Mutating an antibody Fv against a Granulicella AIG2-like protein

The surface covered by this antibody Fv consisted of several strands, their neighboring loops and a short helical stretch, with hydrophobic side chains set among charged ones. It belonged to a gamma-glutamylcyclotransferase AIG2-like domain-containing protein from Granulicella.

Target sequence: MKEGLFVYGTLHPDHAPEEIKSVVRSMVPVGKGTVVGNVHDLGEYPALVLTGKRNQRVHGSVFSLPDDPNALKALDQYEEFQPDDPEKSLFVRSKRTVTLADGTRKRCWVYIYNQELPQAS

Starting Fv: VH: QVELVQSGAEVKKPGESLKISCKGSGYSFTGYVLGWVRQAPGKGLEWMGIIFPDEDKTRYSPSFQGQVTISADKSISTAYLQWSSLKASDTAMYYCARVWILVSIGDFAYWGQGTLVTVSS VL: DIALTQPASVSGSPGQSITISCTGTSSDVMGINRISWYQQHPGKAPKLMIYEDNARPSGVSNRFSGSKSGNTASLTISGLQAEDEADYYCSSADKEELIVVFGGGTKLTVL

The two are predicted to dock like this:
Amino acid sequence: MKEGLFVYGTLHPDHAPEEIKSVVRSMVPVGKGTVVGNVHDLGEYPALVLTGKRNQRVHGSVFSLPDDPNALKALDQYEEFQPDDPEKSLFVRSKRTVTLADGTRKRCWVYIYNQELPQAS
Amino acid sequence: QVELVQSGAEVKKPGESLKISCKGSGYSFTGYVLGWVRQAPGKGLEWMGIIFPDEDKTRYSPSFQGQVTISADKSISTAYLQWSSLKASDTAMYYCARVWILVSIGDFAYWGQGTLVTVSS
Amino acid sequence: DIALTQPASVSGSPGQSITISCTGTSSDVMGINRISWYQQHPGKAPKLMIYEDNARPSGVSNRFSGSKSGNTASLTISGLQAEDEADYYCSSADKEELIVVFGGGTKLTVL
């Protein structure tokens, strides 16, 4: 069984580090879907955060990951997720329920922003 | 250092109102979910609810919905727990607690010292 | 809506391993929700020992490990020490419904 990854930003293969390029090329599209959350545009990348607004949904796409455990390691490195020290991570990888366009639900990995949002003090 | 400092112990009579506080420091107050947990004397922990301070959104345990009000004043980094009419059964220790990481709603890693509320006639 | 059942007490001798169980009323909900574990010494606030079923926050000894299978989560304490004597609570978090539940607690005695 292949695990799913929910992508809510644009992965650009031409700019990916060499270790992520093979993972991006090996991912297979599953379909469009939504997950509960809120997205902030940080300029360089979008940042999905938790929300108390339970009906607020983020649109994205689900991809099927290869069975290679190095795929998740490469994605984690790219997203700066530190599994042994999540508090210091830029993004945290978490399983969330994604609702696909046909209404079926799939548990997928999602990279969720784990830094304070830029704002005035 | 992340710190949660709660208001002092309270001795009240049934029917009186009460508002207790939890002041957060050493972190961005609005970035993290903050929860309230009750512990009656000699009893276990009971989750009362959480607040998303940035969104001013709350989620209550079904057992406490309508029984208390959770709120926050983000300008002074303070959350509140409030009763309009106390009952003797409200006698308990009340903790505020902050989640471990931004992407959590229930992994409470930082706890206030507790506020003992005693309600007796 | 889920309820978590823990044994009221467990005991062990120094150096032994012990396991505290946390059984949910629904195996489907237990499979979705994430389980955390808390240690509470008398008169103190709880301390987070395990989150996300099996992860340890920094500063928590690797003698503490968590697992989950079916409708049951388990906290295992290896190399039992006197300071491990405390109350232990499991907790279930539903990140979709934003609901948290605590188990009834287990008193660990080190004999």

All structures and binding effects described here were computed, and would need experiments to confirm them. Binder residues carry H: for the heavy chain or L: for the light, and target residues have no prefix. Numbering runs sequentially along each chain rather than by an antibody scheme.

Initially, CDR-H2 lay against L50 through K53, CDR-H3 reached from P86 and E87 across V92 to Q115, and CDR-L3 met R54 and the strand bearing R96. Each candidate was compared with its parent sequence, the best design up to that point.

Grafting H:K57->I/H:I101->T/L:M30->E onto the starting sequence greatly improved its predicted grip. H:I57 still lay against G52 and K53, but no longer put a positive charge beside that lysine. H:T101 kept P86 and released E87, which gained a salt bridge with H:R98. L:E30 hydrogen-bonded to the backbone of R107, where methionine had made no lasting contact. Better charge matching may have helped, though no single mutation could be credited. This candidate became the parent sequence.

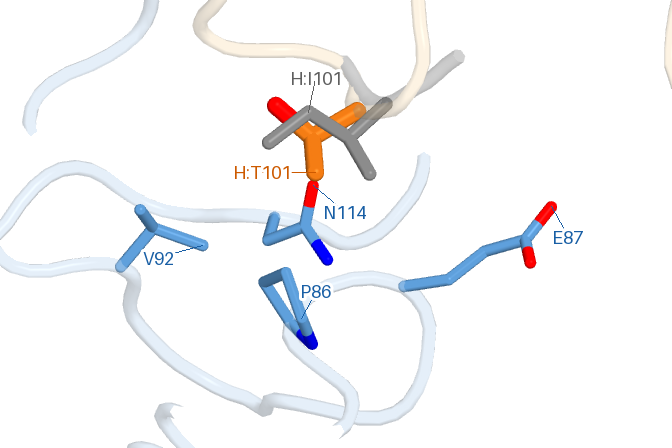
H:I101->T near P86, E87 and V92, with the old side chain gray, the new one orange and target residues blue. Each close-up shows one of several predicted models, with close polar atoms joined by dashes; the text counts only contacts that most of the models share.

H:V103->F, compared with the parent sequence, was predicted to preserve affinity. Valine had rested on V92 and I112, whereas phenylalanine met P86, V92 and N114 in a shifted pose. The H:R98 salt bridge disappeared while new hydrogen bonds formed to E87 and E116, apparently an even exchange. Valine was retained.

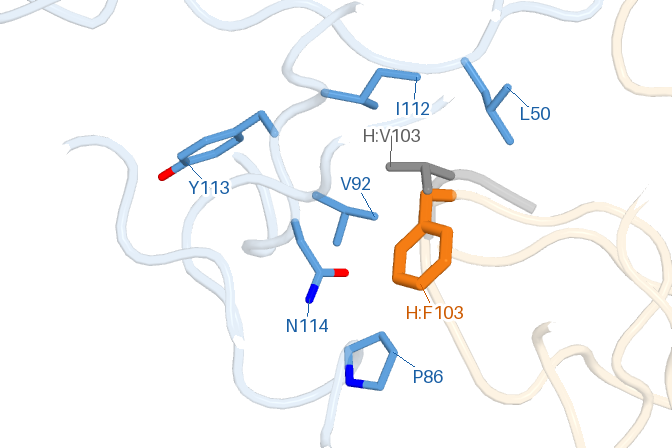
H:V103->F among P86, V92, I112 and N114.

The candidate with H:L102->E/H:S104->V/L:Y51->F was a far weaker predicted binder and was set aside. In the parent sequence, H:L102 lay along N114, Q115 and E116, H:S104 grazed L50, and L:Y51 hydrogen-bonded to the P83 backbone. The mutant could not be placed reliably on the target, so repulsion from E116 and loss of the tyrosine hydroxyl remained only possible causes.

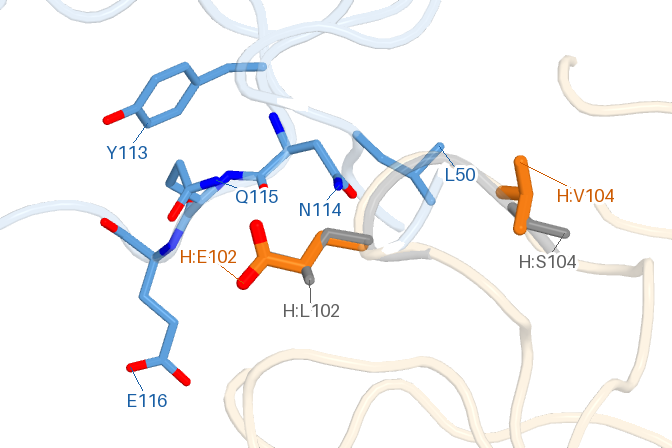
H:L102->E/H:S104->V overlaid on the parent pose, near L50, N114 and E116.

For H:L102->A/L:P57->K/L:E96->D, the computed verdict was a loss. Alanine kept the backbone hydrogen bond to N114 but no longer reached Q115 or E116. L:K57 made no lasting contact, and neighboring L:S58 lost its backbone bond to D84. L:D96 exchanged a salt bridge with target R57 for one with R96. None of these mutations was kept.

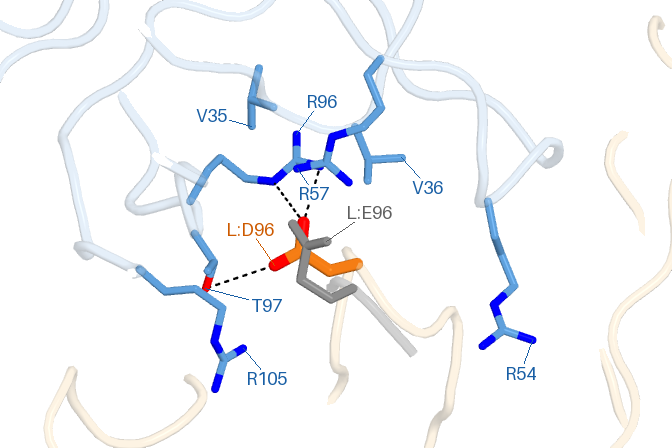
L:E96->D beside target V36, R57, R96 and T97.

Introducing H:W100->F/H:L102->Q/L:E96->D left the modelled grip about the same. Phenylalanine covered P86 and E87 as tryptophan had, glutamine held N114 and Q115, and L:D96 hydrogen-bonded to T97. Since that aspartate was tolerated here, the preceding loss more plausibly came from H:A102 or L:K57. The parent sequence stood.

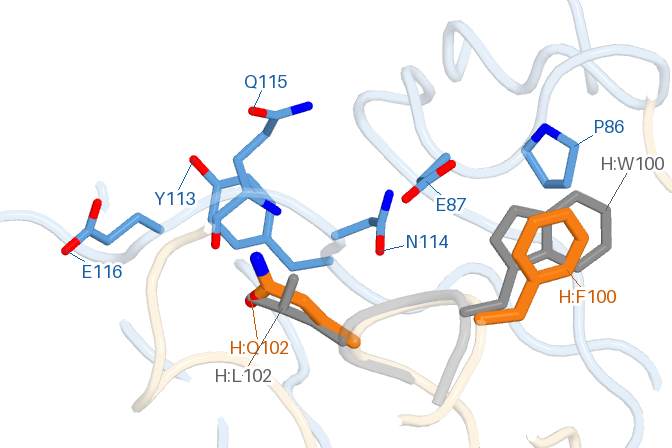
H:W100->F/H:L102->Q with P86, E87, N114 and Q115.

H:S104->N/L:N33->E/L:E96->F was predicted to enhance affinity. Where serine had only brushed L50, the longer H:N104 hydrogen-bonded to R96. L:E33 traded a hydrogen bond with R107 for one with T97, and L:F96 left V36, T97 and R57 to lie against R105, whose flat guanidinium group can suit an aromatic ring. Their separate contributions were unresolved, and all three entered the parent sequence.

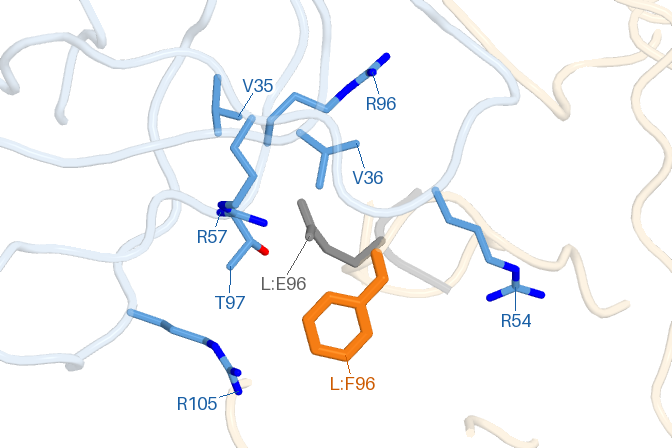
L:E96->F among target V36, R57, T97 and R105.

The candidate with L:E52->M was a weaker predicted binder. Glutamate had hydrogen-bonded to S94 and the K95 backbone while resting against W109, but methionine only touched V92. This site evidently favored a good hydrogen-bond acceptor over a nonpolar chain of similar length, and glutamate stayed.

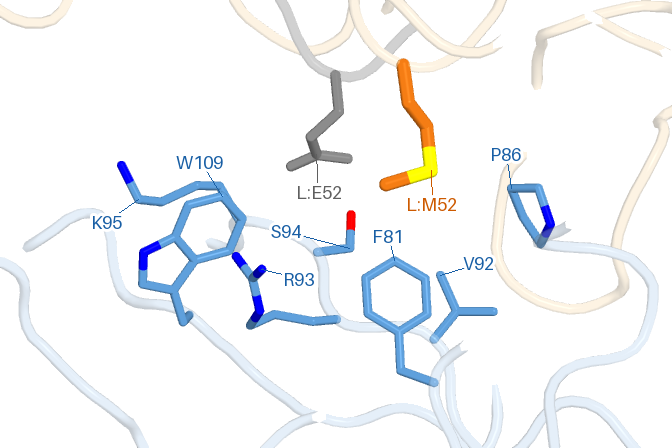
L:E52->M near V92, S94, K95 and W109.

For H:R98->Y/H:W100->F/H:I105->M, the computed verdict was a large loss, and the candidate was dropped. The original residues had supplied the E87 salt bridge and covered P86, E87 and L50. No dependable pose emerged to show what replaced those contacts. Because H:F100 had been tolerated earlier, suspicion fell on the other two mutations, especially removal of the arginine's charge.

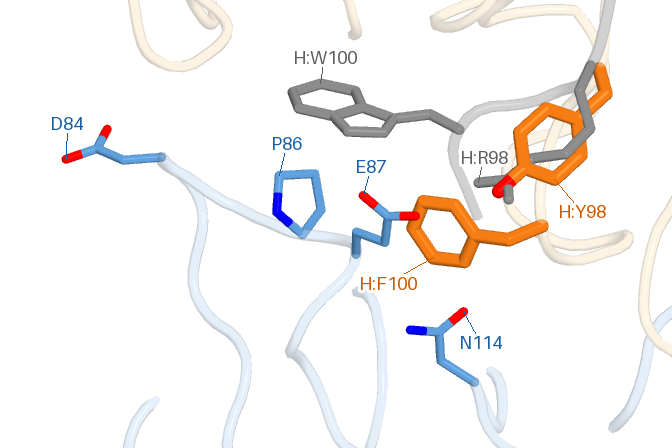
H:R98->Y/H:W100->F overlaid on the parent pose, near P86 and E87.

Grafting H:L102->R/L:E33->N/L:R34->T onto the parent sequence left its predicted grip essentially unchanged. H:R102 kept leucine's contacts and added a salt bridge to E116, but CDR-H1 lost its hydrogen bonds to that same glutamate. L:N33 gave up T97 and scarcely reached R107, while L:T34 lost arginine's contacts with K95 and R96. Gains and losses may have cancelled, and the candidate was not adopted.

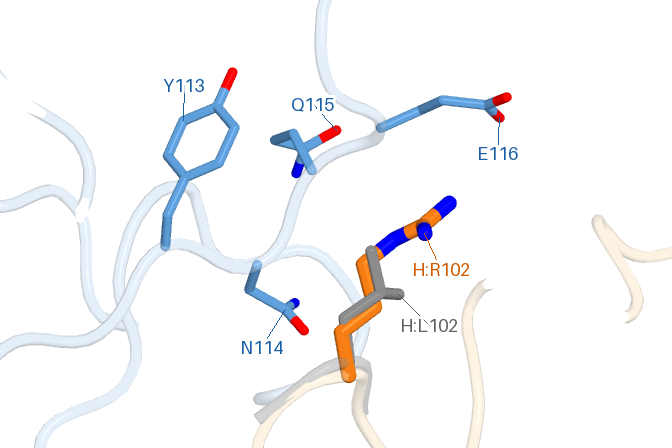
H:L102->R alongside N114, Q115 and E116.

H:V103->M/H:N104->Y/L:G31->H was predicted to reduce affinity sharply. H:M103 moved from the V92 and I112 patch to L50, while H:Y104 met L50, V92 and S94. Both positions lost their hydrogen bonds to R96, and L:H31 lacked glycine's backbone bond to R107. The larger side chains seemed to have forced a poorer arrangement, and none was kept.

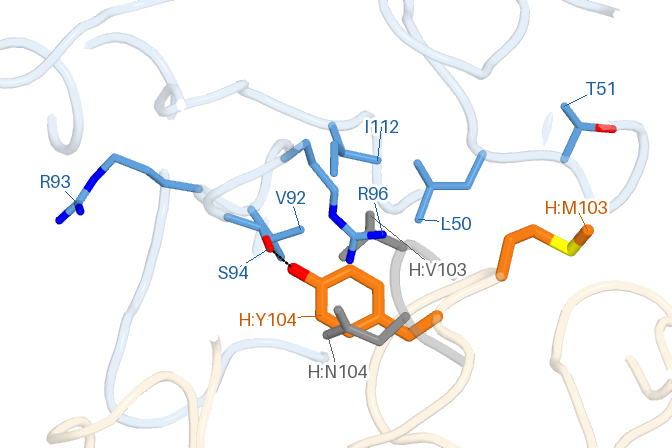
H:V103->M/H:N104->Y near L50, V92, S94 and R96, with the parent overlaid on the new pose.

The candidate with H:Y110->N/L:E30->W/L:F96->Y was expected to bind more weakly. H:Y110 had both touched and hydrogen-bonded to E87, which the shorter asparagine failed to reach. L:W30 leaned on R105 in place of a backbone bond to R107, and L:Y96 only skimmed V36 and R105. The H:N104 bond to R96 also vanished, suggesting a disturbance beyond the mutated sites. The parent sequence was retained.

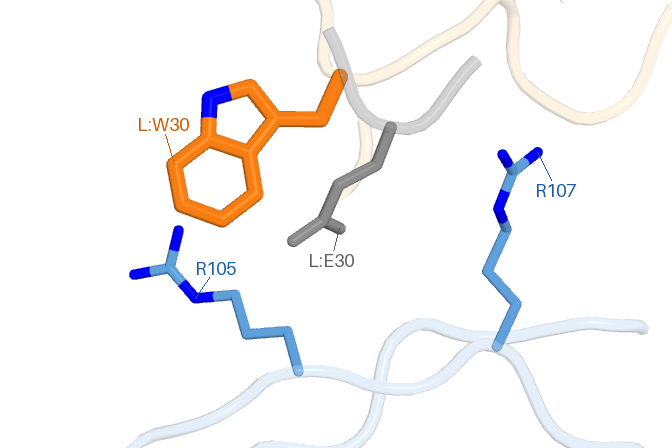
L:E30->W beside R105 and R107.

For L:E33->N alone, the computed verdict was a gain. The restored asparagine exchanged the hydrogen bond to T97 for one to R107, and H:R59 gained a bond to the T51 backbone. A short neutral amide apparently fitted better than a carboxylate, despite the nearby positive charge. This suggested that L:E33 had been carried in by its companion mutations, and that H:L102->R/L:R34->T had masked the benefit of reversing it. This candidate became the parent sequence.

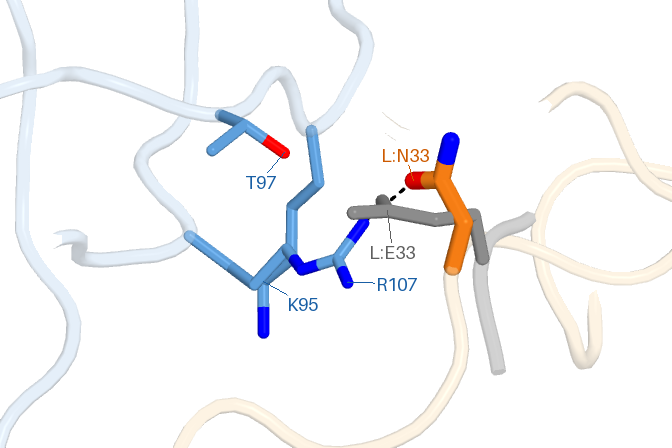
L:E33->N with K95, T97 and R107.

Introducing H:L102->E/H:I105->V/L:K95->D loosened the modelled grip. H:E102 kept only the backbone bond to N114, H:V105 still touched L50, and L:D95 moved from T97 and R105 to R96. Glutamate at H:102 had again accompanied a loss, consistent with repulsion by E116, although it was not tested alone. The candidate was discarded.

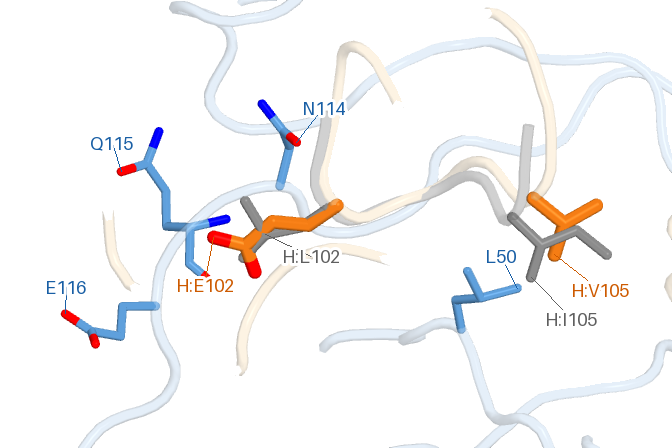
H:L102->E/H:I105->V near L50, N114, Q115 and E116.

H:E55->T/L:I32->L/L:N33->W, compared with the parent sequence, was predicted to reduce affinity. Threonine lost glutamate's hydrogen bonds to T51 and G52. L:L32 made fuller contact with R107, but L:W33 hardly met it and lacked asparagine's hydrogen bond. The added packing apparently could not replace the polar contacts, and the parent sequence stood.

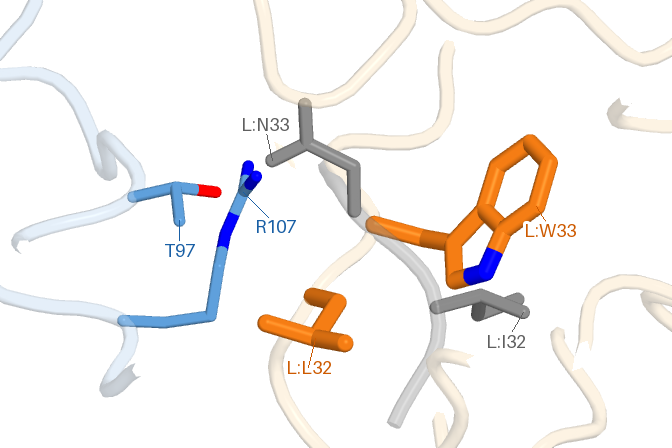
L:I32->L/L:N33->W near T97 and R107, with the parent overlaid on the new pose.

The candidate with L:G31->Y was a weaker predicted binder. Glycine's backbone bond to R107 gave way to a glancing contact, and adjacent L:E30 also lost its packing against R107. Glycine probably allowed a close approach or loop shape that a bulky ring did not, and it was kept.

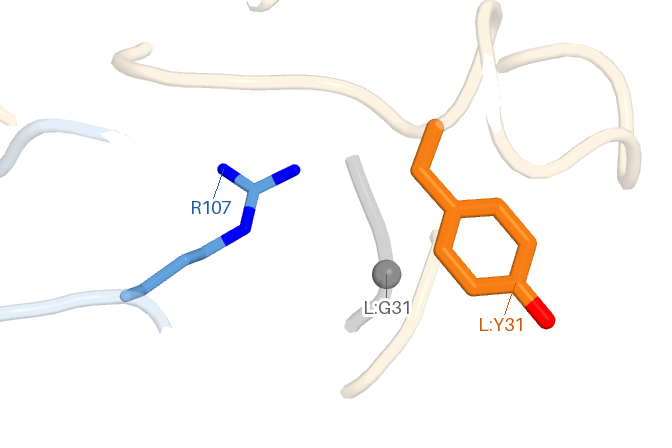
L:G31->Y beside R107, with the parent overlaid on the new pose.

For H:R98->N/H:I105->V/L:N33->E, the computed verdict was a large loss. H:N98 lost the salt bridge to E87, while H:V105 stayed on L50. L:E33 formed a salt bridge with R107, yet glutamate had already ranked below asparagine there. A second steep fall on replacing H:R98 pointed to its importance, although H:I105 had changed both times. The candidate was rejected.

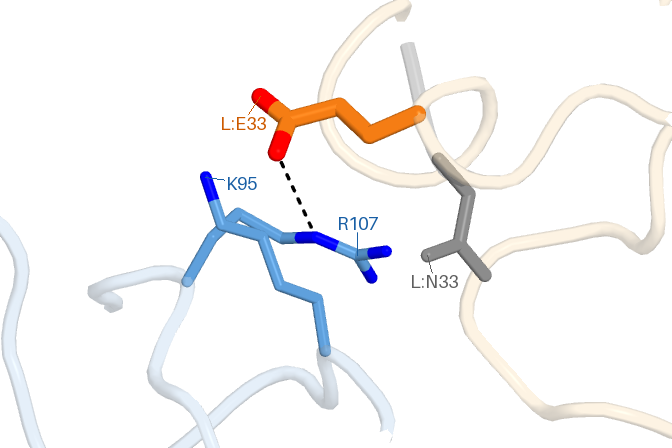
L:N33->E near K95 and R107.

The best design overall was the parent sequence produced by L:E33->N. It differed from the start by H:K57->I/H:I101->T/H:S104->N/L:M30->E/L:E96->F and was predicted to bind far better, with a confidently modelled interface.

Final Fv: VH: QVELVQSGAEVKKPGESLKISCKGSGYSFTGYVLGWVRQAPGKGLEWMGIIFPDEDITRYSPSFQGQVTISADKSISTAYLQWSSLKASDTAMYYCARVWTLVNIGDFAYWGQGTLVTVSS VL: DIALTQPASVSGSPGQSITISCTGTSSDVEGINRISWYQQHPGKAPKLMIYEDNARPSGVSNRFSGSKSGNTASLTISGLQAEDEADYYCSSADKFELIVVFGGGTKLTVL

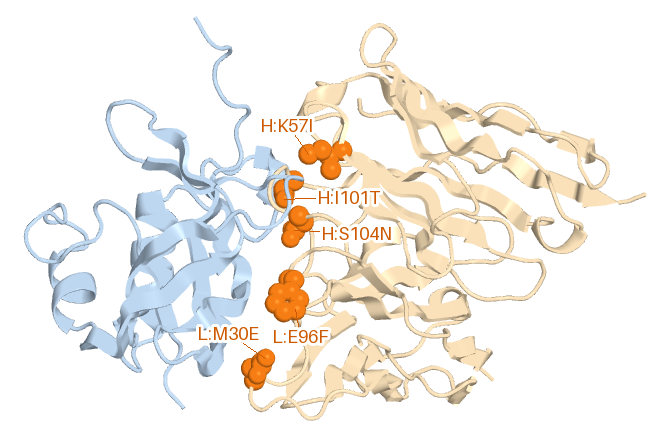
The final complex, with the target pale blue, the binder pale orange and side chains that differ from the start as orange spheres.

Against this target, the predictions favored a CDR-H3 that met E87 with the positive charge of H:R98 and covered the P86 and E87 patch with aromatic rings at H:100 and H:110. They favored branched hydrophobic residues at H:103 and H:105 over V92, I112 and L50, with small polar residues at H:101 and H:104. Phenylalanine at H:103 brought no gain. At H:102, leucine, glutamine and arginine appeared acceptable, whereas alanine and glutamate accompanied losses. Most of these preferences were inferred from combined mutations, as was the value of H:E55 reaching T51 and G52.

The clearest predicted preferences came from single light-chain mutations: glutamate at L:52 to bond with S94 and K95, and glycine at L:31 and asparagine at L:33 to bond with R107. The predictions argued against crowding CDR-L1 with large rings, trading hydrogen bonds for nonpolar contact, or adding an acid merely because a target arginine lay nearby.